# Reshaping a minibinder's interface with PhoU

The target was the phosphate-specific transport system accessory protein PhoU, from Gammaproteobacteria.

Target sequence: MDSLNLNKHISGQFNAELESIRTQVMTMGGMVEQQLSDAITAMHNQDSDLAKRVIEGDKNVNMMEVAIDEACVRIIAKRQPTASDLRLVMVISKTIAELERIGDVADKICRTALEKFSSSISRCW

Starting binder sequence: MREERKSFVKELLRFAFHIVDEAQEAKEIFDDDDGDDDDDIDDDIDEAIDAVEDLMEILEEEIE

All structures and binding outcomes described here came from computational prediction, not measurement.

## The first helix and its neighbours

Changing the binder's phenylalanine 8 to methionine, glutamate 22 to arginine and aspartate 44 to glutamine weakened predicted binding relative to the starting design, which remained the reference. Arg22 hydrogen-bonded to the target's Ser37 and Thr41, and Gln44 to its Thr112. However, Met8 lost the target's Val25, suggesting that a flexible chain filled this largely hydrophobic patch less well than a ring.

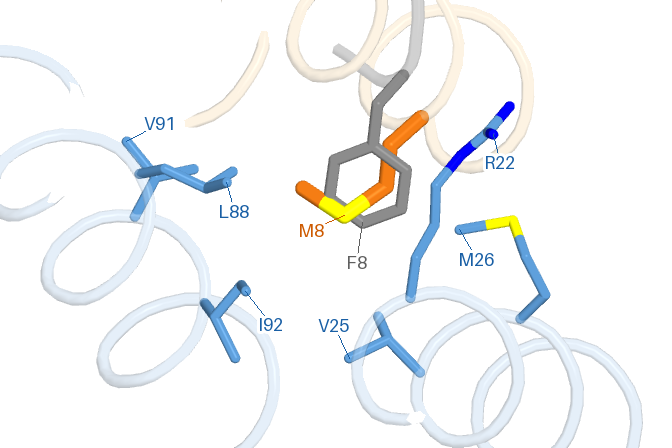
Phenylalanine 8 to methionine near the target's Val25, Met26 and Leu88, with the old side chain gray, the new one orange and target residues blue. Only one of the repeated predictions is pictured each time, with dashes for its possible hydrogen bonds; the description keeps to bonds found in a majority of the models.

In a word, the prediction for valine 9 to tyrosine, glutamate 25 to serine and isoleucine 41 to serine was neutral, so the reference stood. Tyr9 gained packing against the target's Leu88 and Val91, while the small Ser41 lost its Thr112 and only grazed its Met43. Gain and loss may have cancelled; position 25 made no lasting contact either way.

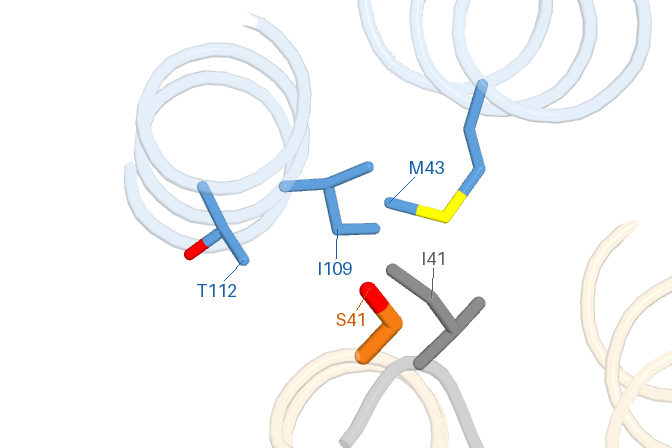
Isoleucine 41 to serine beside the target's Met43, Ile109 and Thr112.

With phenylalanine 15 to tyrosine, alanine 26 to tryptophan and aspartate 54 to asparagine, predicted binding worsened greatly. Tyr15 lost the target's Leu99, and uncharged Asn54 gave up the salt bridge to its Arg101. Trp26 reached the target's Leu36 and Ser37, but its bulk may have fitted poorly.

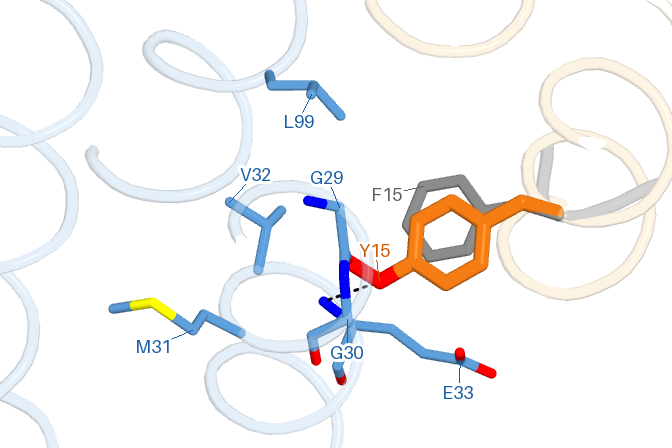
Phenylalanine 15 to tyrosine near the target's Gly29, Gly30, Glu33 and Leu99.

Glutamate 22 to asparagine, leucine 55 to isoleucine and isoleucine 58 to glutamate sharply weakened modelled binding. Asn22 escaped a like-charge pairing with the target's Glu33, Ile55 kept its partners, and Glu58 gained a salt bridge to the target's Lys94. These contacts did not explain the loss.

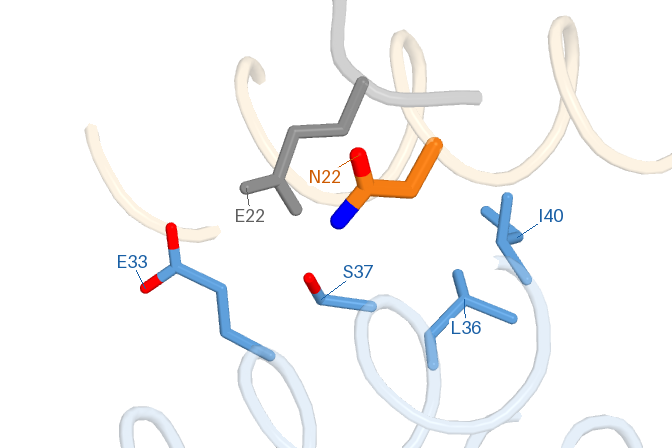
Glutamate 22 to asparagine near the target's Glu33, Leu36 and Ile40.

Arginine 2 to lysine, phenylalanine 15 to valine and aspartate 38 to leucine came out better in the prediction, and this variant became the reference. Val15 kept only the target's Gly29, but the binder's Leu12 now reached the target's Val25, and its Leu55 the target's Leu99. A smaller side chain may have let the helices settle closer. Leu38, in the loop, brushed the target's Met43 and Lys116, while Lys2 had no lasting partner.

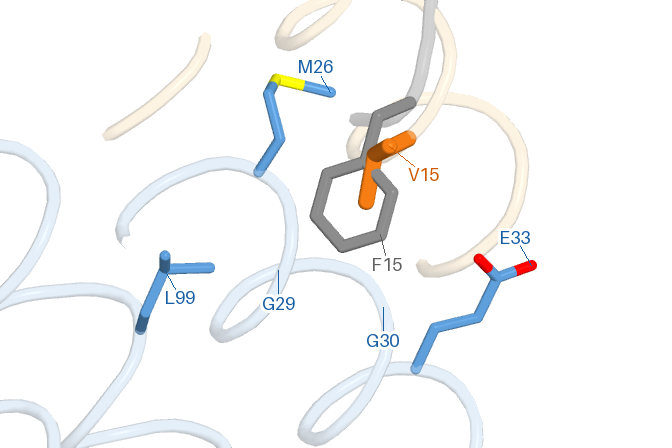
Phenylalanine 15 to valine near the target's Gly29, Glu33 and Leu99.

## The second helix and the target's hydrophobic surface

For lysine 2 to arginine, glutamate 4 to methionine and isoleucine 45 to tyrosine, predicted binding fell steeply. Met4 could not keep the salt bridge to the target's Arg22. Tyr45 packed against the target's Ile40 and Ile109, but the binder's Phe30 and Ile41, respectively, lost those partners, as though the ring had crowded them out.

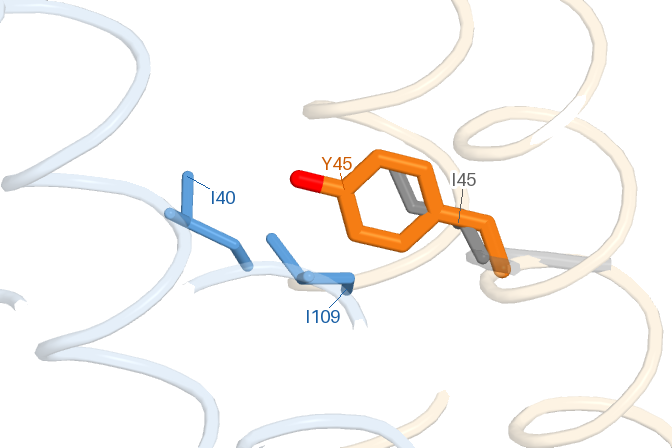
Isoleucine 45 to tyrosine beside the target's Ile40 and Ile109.

Serine 7 to isoleucine, histidine 18 to arginine and aspartate 44 to glutamine improved predicted binding, and all were carried into the new reference. Where His18 had only grazed the target's Glu33, the longer, positive Arg18 formed a salt bridge. Gln44 traded a salt bridge with the target's Lys108 for a hydrogen bond to its Thr112, and Ile7 made no steady contact. Since Gln44 had also appeared in a weaker variant, Arg18 was the likelier contributor.

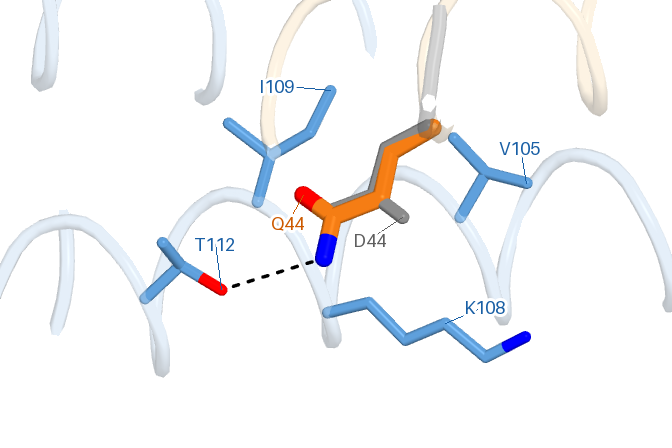
Aspartate 44 to glutamine near the target's Lys108, Ile109 and Thr112.

The computed verdict on alanine 48 to tyrosine and isoleucine 58 to lysine was much worse. Tyr48 reached the target's Leu36 and Ile102, but the binder's Ala51 lost the target's Arg101 and Ile102, suggesting that the ring propped the helix away. Lys58 exchanged packing on the target's Lys94 for a salt bridge to its Glu98.

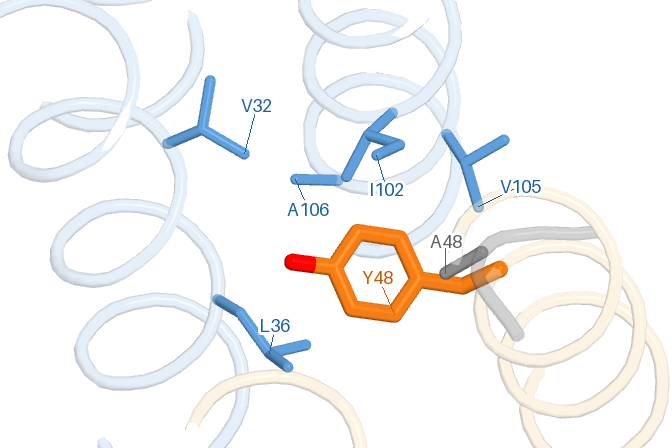
Alanine 48 to tyrosine near the target's Leu36, Ile102 and Val105.

## Around the target's Arg22 and Val25

After leucine 12 to methionine and isoleucine 19 to threonine, predicted binding worsened. Met12 kept the target's Val25 and swapped its Met26 for its Ile92 and Thr95. The smaller, polar Thr19 no longer packed on the target's Glu33 and only skimmed nearby hydrophobic residues, possibly leaving that space underfilled.

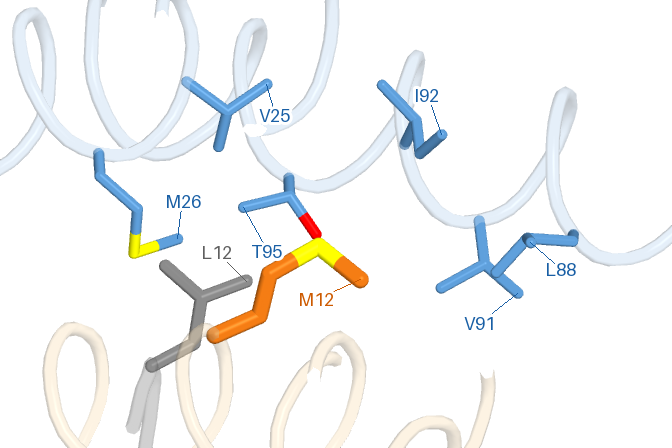
Leucine 12 to methionine near the target's Val25, Met26, Ile92 and Thr95.

Phenylalanine 8 to tyrosine, alanine 26 to valine and aspartate 40 to serine greatly weakened modelled binding, and the binder shifted position. Tyr8 hydrogen-bonded to the backbone of the target's Arg22 but left its Val25, Met26 and Leu88, perhaps drawn away by the hydroxyl's need for a partner. Val26 added the target's Leu36, while Ser40 lost the faint contacts aspartate had made.

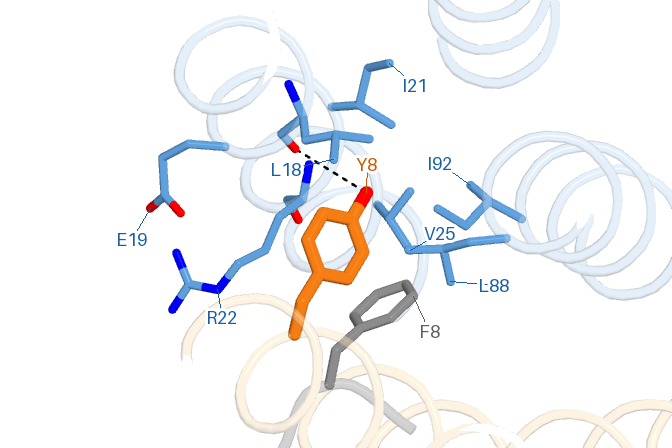
Phenylalanine 8 to tyrosine near the target's Leu18, Arg22, Val25 and Ile92.

Arginine 5 to asparagine, glutamate 22 to alanine and glutamine 44 to glutamate were best summed up as neutral in the prediction, and were not kept. Asn5 gave up bonds to the target's Ser84 and Asp85 for one to its Arg22, while the binder's Lys2 took over the Asp85 salt bridge. Ala22 and Glu44 lost hydrogen bonds to the target's Ser37 and Thr112, respectively, so these polar contacts seemed dispensable.

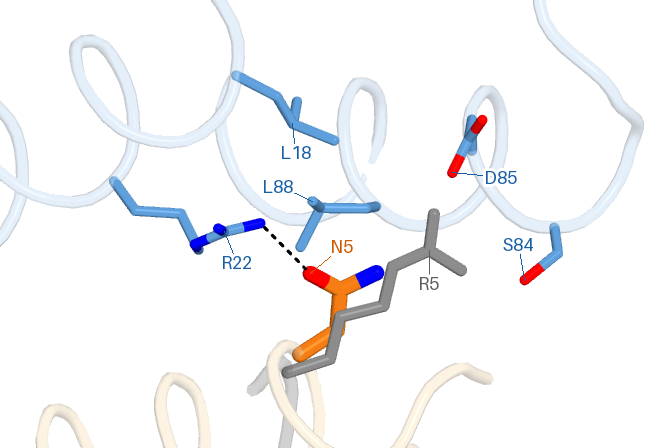
Arginine 5 to asparagine near the target's Arg22, Ser84, Asp85 and Leu88.

## Packing along both helices

With arginine 18 to tyrosine and leucine 55 to arginine, predicted binding dropped sharply and the binder moved. Tyr18 lost the salt bridge to the target's Glu33. Arg55 abandoned leucine's place against the target's Thr95, Glu98 and Leu99 for its Lys94, probably because a long, charged chain suited that site poorly.

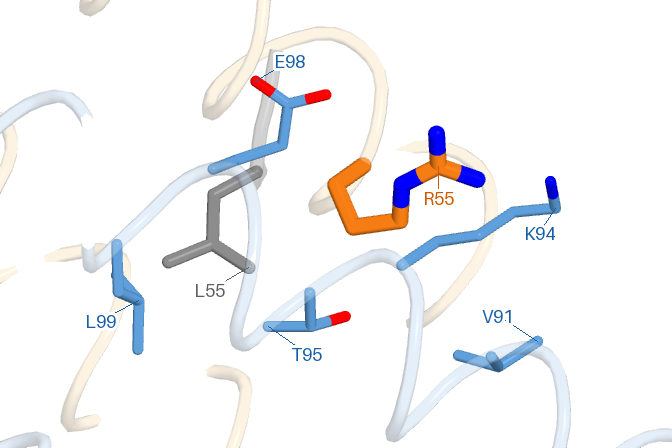
Leucine 55 to arginine near the target's Lys94, Thr95, Glu98 and Leu99.

Phenylalanine 8 to tryptophan and phenylalanine 30 to tryptophan weakened predicted binding. Trp8 kept phenylalanine's partners and added a hydrogen bond to the backbone of the target's Arg22. Trp30 held the target's Met43 but lost its Ile40 and His44, the more visible cost, although either larger ring might have fitted badly.

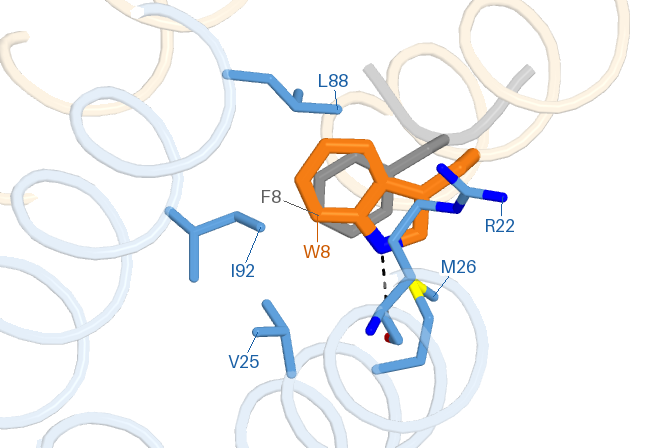
Phenylalanine 8 to tryptophan near the target's Arg22, Val25, Met26 and Leu88.

In a word, the prediction for valine 9 to tyrosine and leucine 12 to methionine was better, and this variant became the reference. Unlike valine, Tyr9 reached the target's Leu88 and Val91, while Met12 kept its Val25 and Met26 and added its Leu99. Both plausibly buried more hydrophobic surface. Each had appeared earlier without a gain, perhaps masked by accompanying replacements.

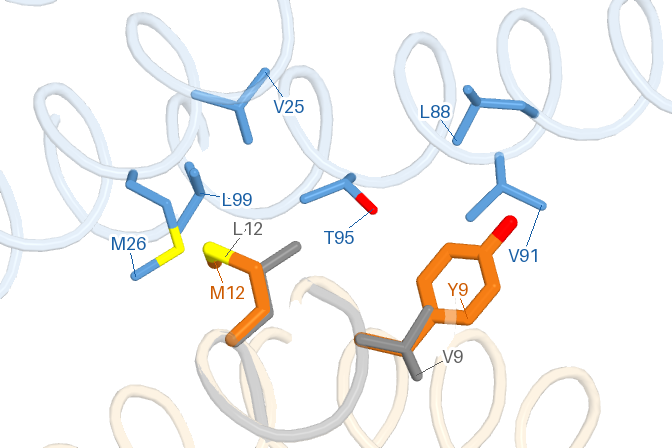
Leucine 12 to methionine and valine 9 to tyrosine near the target's Val25, Leu88, Val91 and Leu99.

For glutamate 22 to arginine and aspartate 33 to threonine, modelled binding worsened. Arg22 kept the hydrogen bond to the target's Ser37 and added its Thr41 and Ile40, while Thr33, in the loop, made no lasting contact. The binder's Asp40 lost a salt bridge to the target's Lys116, but the contacts gave no clear explanation.

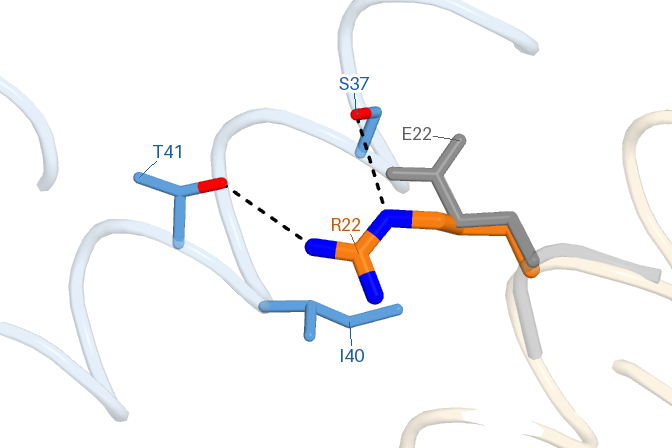
Glutamate 22 to arginine beside the target's Ser37, Ile40 and Thr41.

Isoleucine 19 to methionine and alanine 48 to histidine weakened predicted binding and displaced the binder. Met19 moved from the target's Glu33 and Ile102 to its Glu98 and Leu99. His48 left the target's Val105 and hydrogen-bonded to its Glu98, again suggesting little room for a ring in alanine's place.

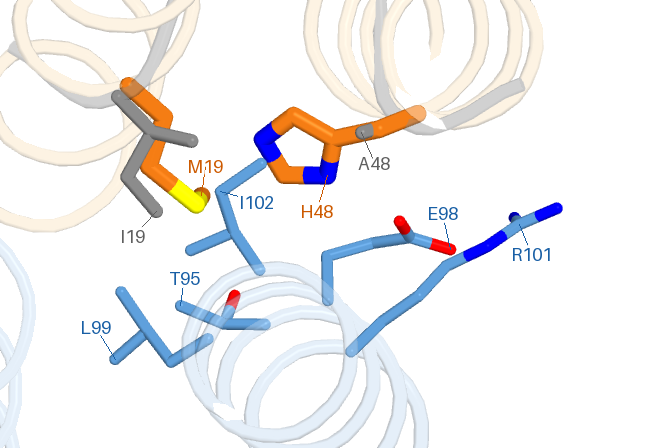
Isoleucine 19 to methionine and alanine 48 to histidine near the target's Glu98, Leu99 and Ile102, with the old binder laid onto the new pose.

## The whole interface

The best design was the reference carrying Lys2, Ile7, Tyr9, Met12, Val15, Arg18, Leu38 and Gln44. It was predicted to bind far better than the starting design, with a confidently modelled interface.

Final binder sequence: MKEERKIFYKEMLRVAFRIVDEAQEAKEIFDDDDGDDLDDIDDQIDEAIDAVEDLMEILEEEIE

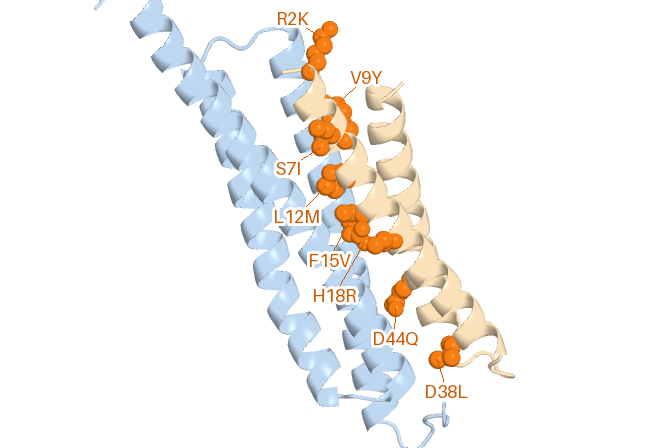
The final complex, with the target pale blue, the binder pale orange and side chains that differ from the start as orange spheres.

Because replacements came in groups, the lessons for single positions remained inferences. The predictions favored a hydrophobic core of binder Phe8, Tyr9 and Met12 over the target's Val25, Met26, Leu88, Val91 and Leu99, supported by aliphatic Ile19, Leu55 and Ile58, with Phe30 and Ile41 against the target's Met43. They favored small side chains at binder positions 15, 26 and 48, facing the target's Gly29, Ile40 and Val105. Around this core they favored complementary charges: binder Glu4, Arg18 and Asp54 opposite the target's Arg22, Glu33 and Arg101, respectively.

The predictions disfavored variants that replaced the binder's Phe8 or Ile19, added bulk at 26, 45 or 48, put arginine at 22 or 55, or placed a charge at 58. Extra hydrogen bonds did not reliably improve predicted binding, especially where existing packing was lost.